Point mutations in a minibinder against a Mangrovimonas protein

The target was a carboxypeptidase regulatory-like domain-containing protein from Mangrovimonas sp., represented by this sequence: MRKVVLVICLMVVSCKIDTQDVVLSGYIYDSESEKPIPNATLKIENWYYGNSPDESYTGYGLYDLTTDERGFYSVNLDTSAMINIWVIKEGYQKEFKSEKRPIKNEKINVYLKRVN

The starting design was a minibinder of 67 residues: QQPVDEDEARMLYSKIKRQLKAKGLPPVTYEQFKKYYSKNPELVLKMFKEGDEDFAEKIADAVRKAQ

Predicted structure:
């Protein structure tokens, strides 16, 4: 009994933890000029475990955002274990970012390279 | 084969499984996908990062052909 309880506790502590109430935010910049990029589109994929019985991600959320005049974006995620971000702006190469195990105030900035 | 990041492999598989189900296409197993991904990590990640709607279909076809 005690050895089984210890193994179960270790498995629970080491696996499948979501972060609650994540504020994801950041700025999008032109990689050459370092100026902010307004009206860039972010497509955000938020994966979470929930009450997963088999170590799979049981759910995900999809968010479409645009940057403001300062190149800023922000979104609240009720629960999160992995965040994928695609940033799209005409004249720039599409950029991808991924963050595992986000913290409650997750900051992700992205630099876009111009297509020539 | 290099060991793959298990969290990343689970996320990729979850996306593939969900997209195949939504399109009514035949599934692949996690073990079939993980074997293919372990051999072709750069190709799978490149296709994933492109963000195309047919990512899961393309990967599933490649996984089946590799069997």
């Amino acid at each position: 009994m005690r050895k089984v309880v210890l193994v179960i506790c270790l498995m629970v502590v080491s696996c499948k933890i979501d972060t609650q109430d994540v504020v994801l935010s950041g700025y999008i910049y032109d990689s050459e000029s370092e100026k902010p990029i307004p009206n860039a589109t972010l497509k955000i994929e938020n994966w979470y475990y929930g009450n997963s019985p088999d170590e799979s991600y049981t759910g995900y959320g999809l968010y479409d955002l645009t940057t403001d005049e300062r190149g800023f974006y922000s979104v609240n995620l009720d629960t999160s274990a992995m965040i994928n971000i695609w940033v799209i702006k005409e004249g720039y190469q599409k950029e991808f970012k991924s963050e595992k195990r986000p913290i409650k105030n997750e900051k992700i900035n992205v630099y876009l390279k111009r297509v020539n | 084969q290099q060991p793959v990041d298990e969290d990343e492999a689970r996320m990729l598989y979850s996306k593939i499984k969900r997209q195949l189900k939504a399109k009514g296409l035949p599934p692949v197993t996690y073990e079939q996908f993980k074997k293919y991904y372990s051999k072709n990590p750069e190709l799978v990640l490149k296709m994933f990062k492109e963000g195309d709607e047919d990512f899961a279909e393309k990967i599933a076809d490649a996984v089946r052909k590799a069997q």

The site on the target combined aromatic residues on strands (W47, Y60, W86, F96) and in a loop (Y49, Y57) with charged residues such as E45, K100 and R101. Helix 1 of the binder lay against target W47 and Y57, while helix 3 met target W86 and F96. Binder D5 and D7 formed salt bridges with target K100 and R101, respectively. All structures and binding outcomes here were computed, and none was tested by experiment.

The first mutant carried K49R in helix 3, and its predicted binding deteriorated sharply relative to the starting design. Binder K49 had rested against target F96 and made a backbone hydrogen bond to target W86. Arginine keeps the positive charge but ends in a broader group, which may have fitted poorly. The mutant could not be placed reliably on the target, so its contacts were unknown.

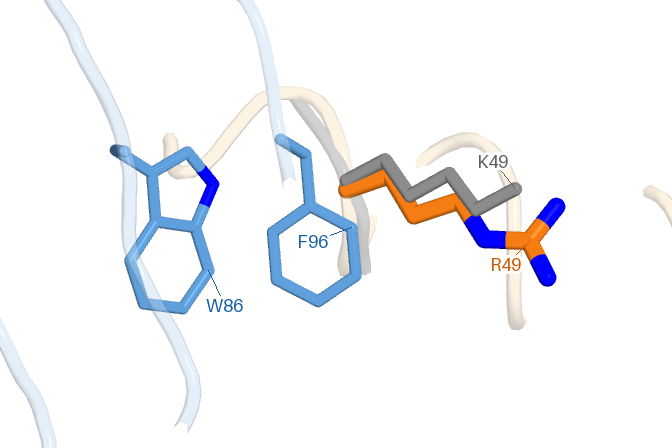
Binder mutation K49R, with the old side chain in gray, the new one in orange, and target W86 and F96 in blue. Each close-up shows one of several predicted models, with close polar atoms joined by dashes; the text goes by what most predictions agree on, which may be fewer bonds.

After F48H, also in helix 3, modelled binding moved upward. Histidine lay against target W86 and F96 just as phenylalanine had, so these contacts did not explain the gain. A smaller, more polar ring may have suited the position while still offering a flat face. The mutation was carried forward in what was now the best design so far.

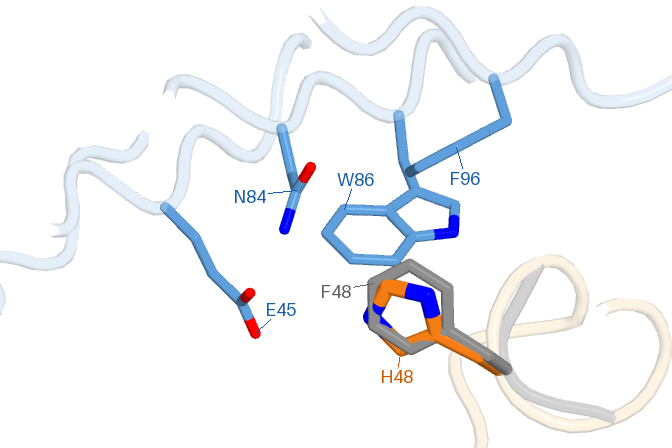
Binder mutation F48H beside target E45, N84, W86 and F96.

As a result of R10W in helix 1, much predicted affinity was lost. Binder R10 had leaned on target Y57, whereas tryptophan lay against target S56 and hydrogen-bonded to the backbone of Y57. New contacts from binder D7 to target Y49, S56 and Y57 did not compensate. This target loop may prefer a flexible, positively charged partner to a rigid ring.

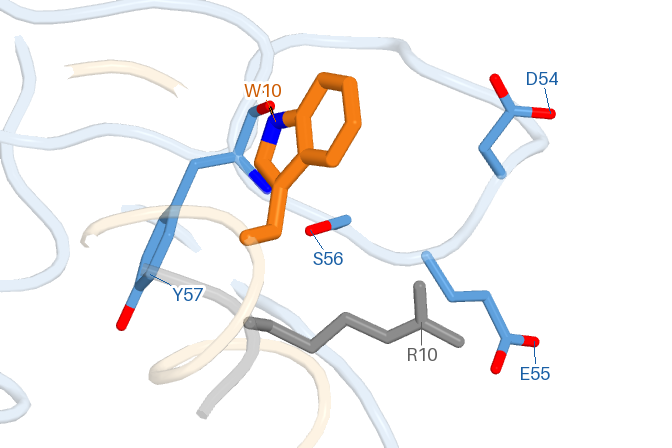
Binder mutation R10W with target D54, E55, S56 and Y57.

The binder with M11S was predicted to underperform the best design so far by a wide margin. From helix 1, M11 had reached target W47, Y57 and M82, a largely nonpolar surface well suited to a pliable methionine. Serine was probably too short and polar to fill that space, and no dependable bound arrangement emerged.

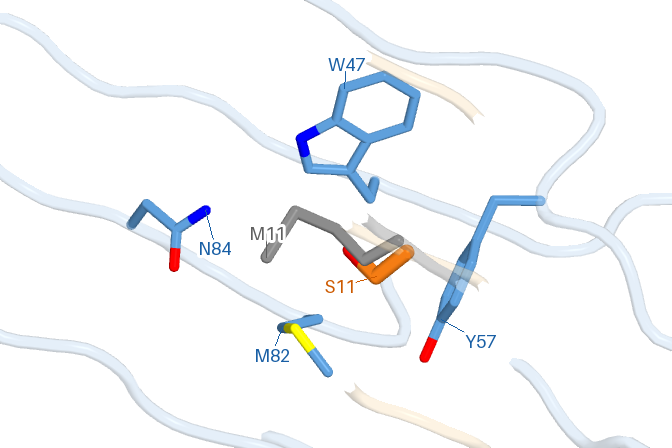
The M11S mutant laid onto the earlier design's pose, with target W47, Y57, M82 and N84.

The R10F mutant was computed to be a much weaker binder than the best design so far. Its position on the target was uncertain, so nothing showed what replaced the contact between binder R10 and target Y57. As with tryptophan, an aromatic side chain seemed a poor substitute for arginine, even beside a tyrosine.

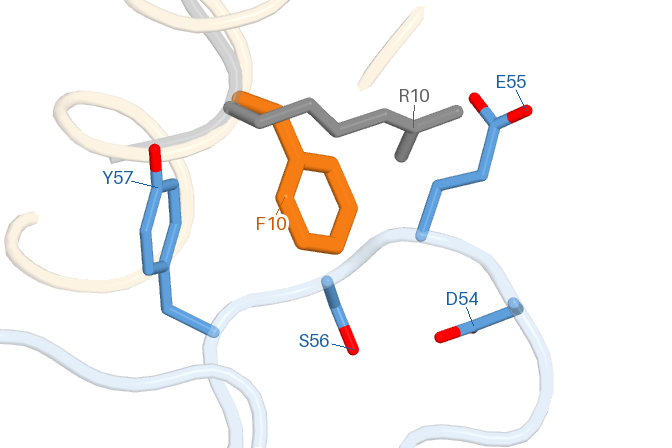
The R10F mutant laid onto the earlier design's pose, with target D54, E55, S56 and Y57.

Toward this target, the K15R mutant was a far worse predicted binder than the best design so far. Binder K15, in helix 1, had packed against target E45 and W47 and formed a salt bridge with E45. Arginine kept the bridge and the W47 contact but not the packing against E45. Elsewhere, binder D7 and R10 gained contacts, but binder H48 left target F96, and D7 lost a salt bridge to target K16 present in the F48H design. Charge alone was apparently insufficient at position 15.

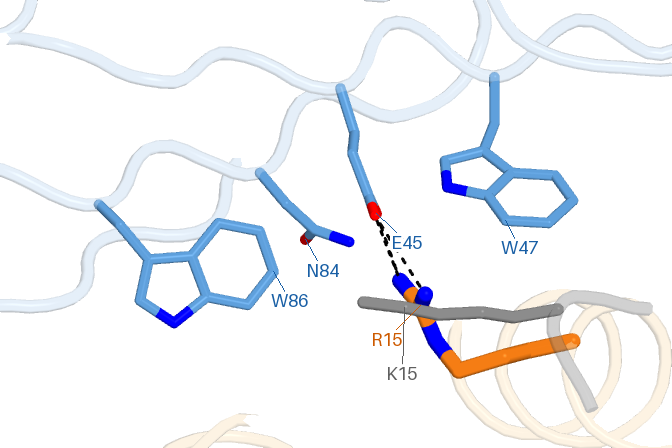
Binder mutation K15R among target E45, W47, N84 and W86.

With I16T, predicted binding deteriorated greatly. Neither residue at this helix 1 position touched the target consistently. The contacts changed elsewhere: binder D7 lost its salt bridge to target K16, while binder D5 and R10 gained packing. Isoleucine may have supported the binder's own fold in a way that the smaller, polar threonine could not.

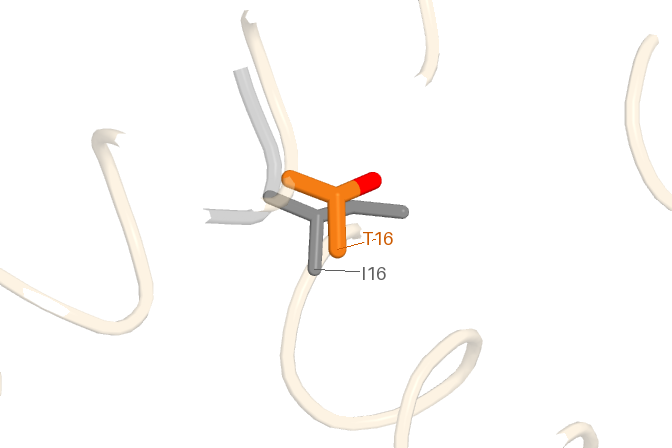
Binder mutation I16T, with no target residue near enough to be drawn.

After R10S, modelled binding moved downward, though less steeply than with either aromatic replacement. Serine still touched target Y57, as arginine had. Together, the substitutions suggested that arginine's reach or charge mattered near the acidic target residues D54 and E55, and that a bulky ring added a further penalty.

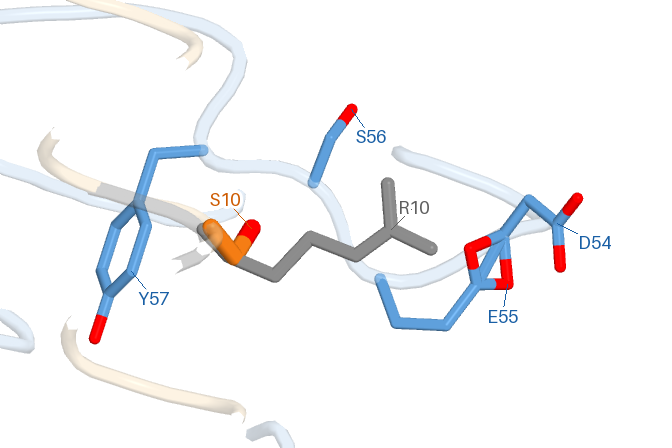
Binder mutation R10S near target D54, E55, S56 and Y57.

The mutation G51Y, in the binder loop after helix 3, cost predicted affinity. Glycine had only grazed target W86. Tyrosine packed against target K43 and W86, and binder D7 gained a salt bridge to target K100. The added contacts did not explain the loss, but the loop may have needed the backbone freedom of glycine.

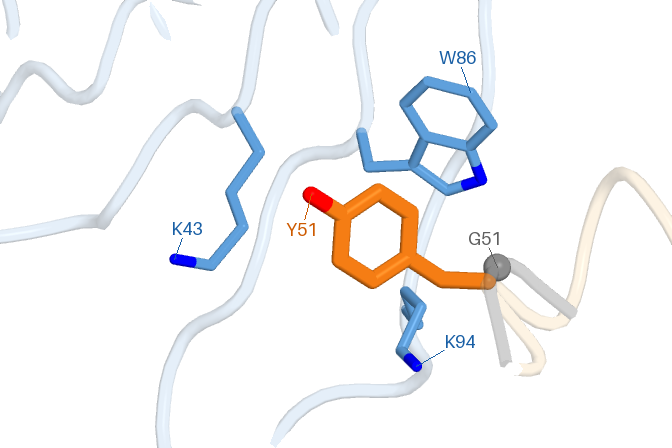
Binder mutation G51Y with target K43, W86 and K94.

The binder with K15F fell far short of the best design so far in the prediction. Phenylalanine kept lysine's contact with target W47 and added one with target Y60, but gave up both the packing and the salt bridge with target E45. Extra aromatic contact seemed unable to replace that pairing.

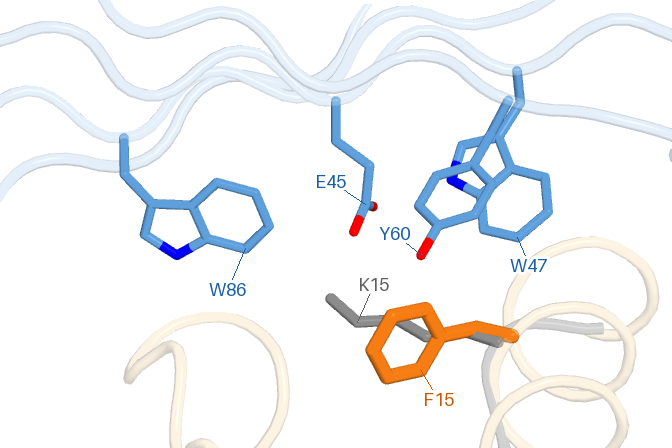
Binder mutation K15F beside target E45, W47, Y60 and W86.

The K15P mutant was predicted to bind much more weakly than the best design so far. Proline touched target W47 but not E45, and binder R10 lost its contact with target Y57, although binder D7 and R18 gained others. Besides removing the charge, proline probably distorted helix 1, since it cannot donate a backbone hydrogen bond.

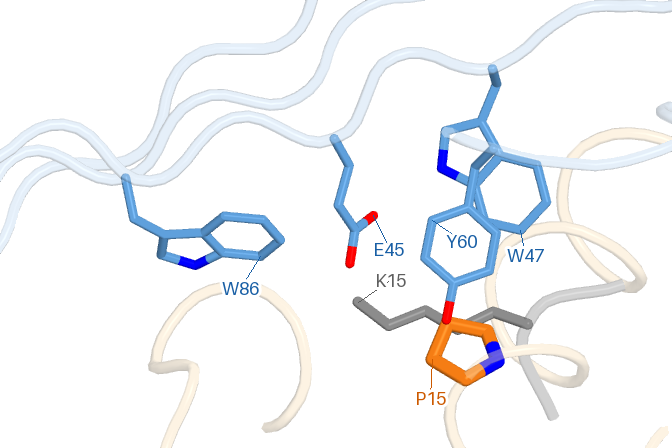
Binder mutation K15P with target E45, W47, Y60 and W86.

The H48M mutant was, by computation, a far worse binder of the target than the best design so far. Methionine retained histidine's contacts with target W86 and F96 and added a backbone hydrogen bond to W86. Binder D5 gained packing against target K100, while binder K15 lost its packing against target E45. Since both phenylalanine and histidine appeared to serve, position 48 may favor a flat ring.

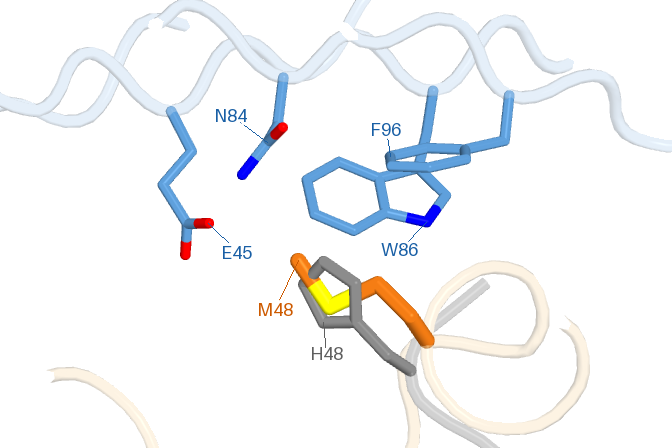
Binder mutation H48M among target E45, N84, W86 and F96.

With S14D in helix 1, predicted binding improved. Serine had lain against target W47, whereas aspartate met target S56 and hydrogen-bonded to the backbone of target Y57. Binder D7 also gained a backbone hydrogen bond to Y57, and binder D5 and R10 gained packing against target K100 and E55, respectively. A carboxylate readily accepts hydrogen bonds from backbone amides, so it may have anchored the helix to this target loop. S14D joined F48H in the best design so far.

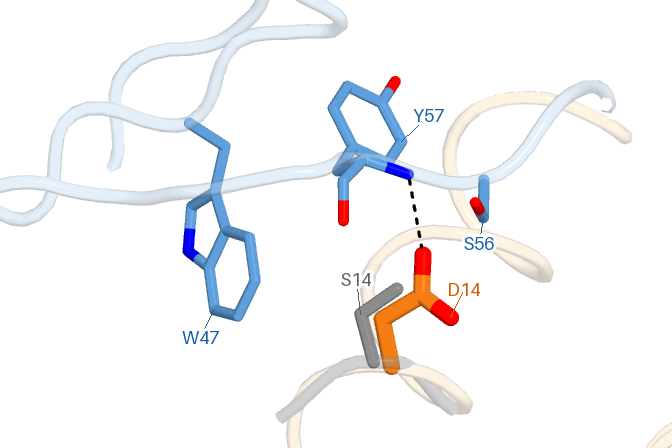
Binder mutation S14D near target W47, S56 and Y57.

After Y37F in helix 2, modelled binding moved neither up nor down to any clear degree. Neither side chain made lasting contact with the target, so the tyrosine hydroxyl appeared unimportant to the interface. The mutation was not kept.

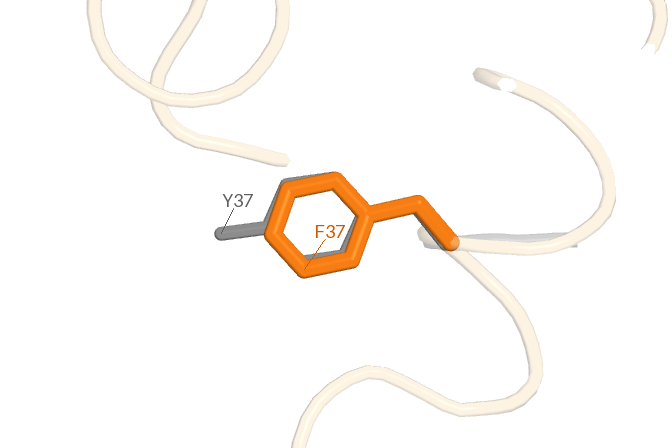
Binder mutation Y37F, with no target residue close enough to show.

As a result of V28F, predicted affinity was essentially neither gained nor lost. This binder loop position had no consistent target contact before or after, and apparently had room for a larger side chain. Valine was retained.

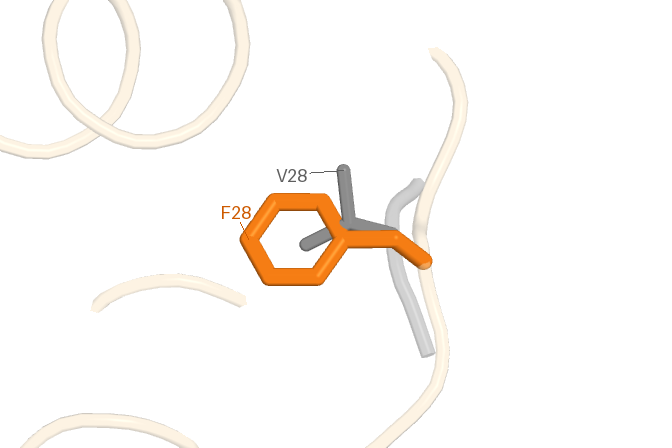
Binder mutation V28F, with no target residue within drawing range.

The binder with G51I was predicted to underperform the best design so far. Where glycine had brushed target W86, isoleucine packed against target W86 and K94. As with tyrosine, more contact accompanied a poorer result, supporting the inference that this binder loop favored glycine.

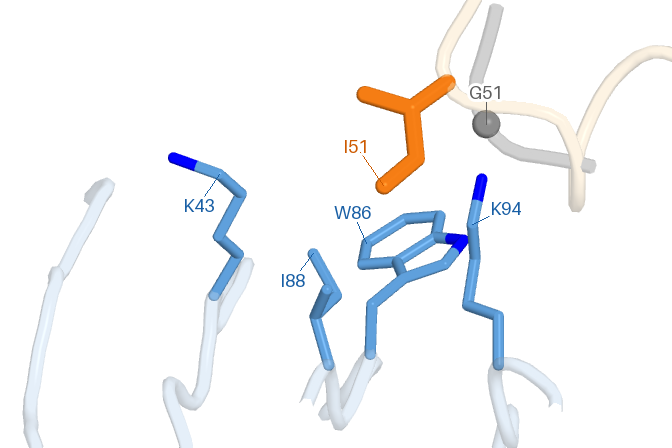
Binder mutation G51I beside target K43, W86, I88 and K94.

The M11S mutant, now made in the design containing S14D, was a much weaker predicted binder than the best design so far. Replacing the methionine that lay against target W47, Y57 and M82 again left no trustworthy model of the complex. The contacts gained with binder D14 evidently could not make up for it.

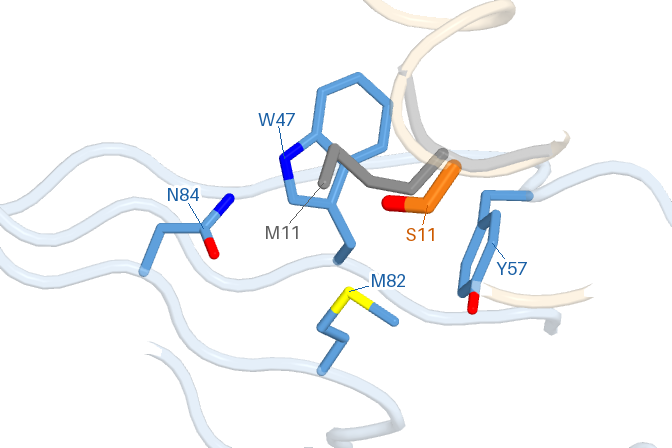
The M11S mutant overlaid on the earlier design's pose, with target W47, Y57, M82 and N84.

The best design overall carried F48H and S14D. Its interface was modelled with confidence, and it was predicted to bind far better than the starting design. Its sequence was: QQPVDEDEARMLYDKIKRQLKAKGLPPVTYEQFKKYYSKNPELVLKMHKEGDEDFAEKIADAVRKAQ

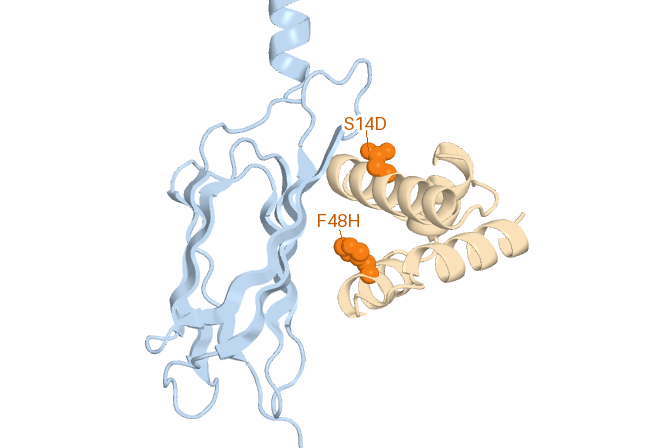
The final complex, with the target in pale blue, the binder in pale orange, and the side chains introduced by S14D and F48H as orange spheres.

Against this target, the predictions favored a binder whose helix 1 placed methionine at position 11 on target W47, Y57 and M82, and lysine at 15 on target E45 and W47. Along the target loop from E55 to Y57, they favored arginine at binder position 10 and aspartate at 14. On helix 3, histidine at 48 and lysine at 49 best suited target W86 and F96. Binder D5 and D7 paired with basic target residues, R18 lay on target W47 and Y60, and E50 made a backbone hydrogen bond to target K94, although no alternatives were tried at these positions.

The predictions disfavored a small polar residue at binder position 11, aromatic rings or serine at 10, phenylalanine or proline at 15, and methionine at 48. Even arginine in place of lysine was costly at 15 and 49. They also favored leaving binder I16 and G51 unchanged, despite how little either touched the target.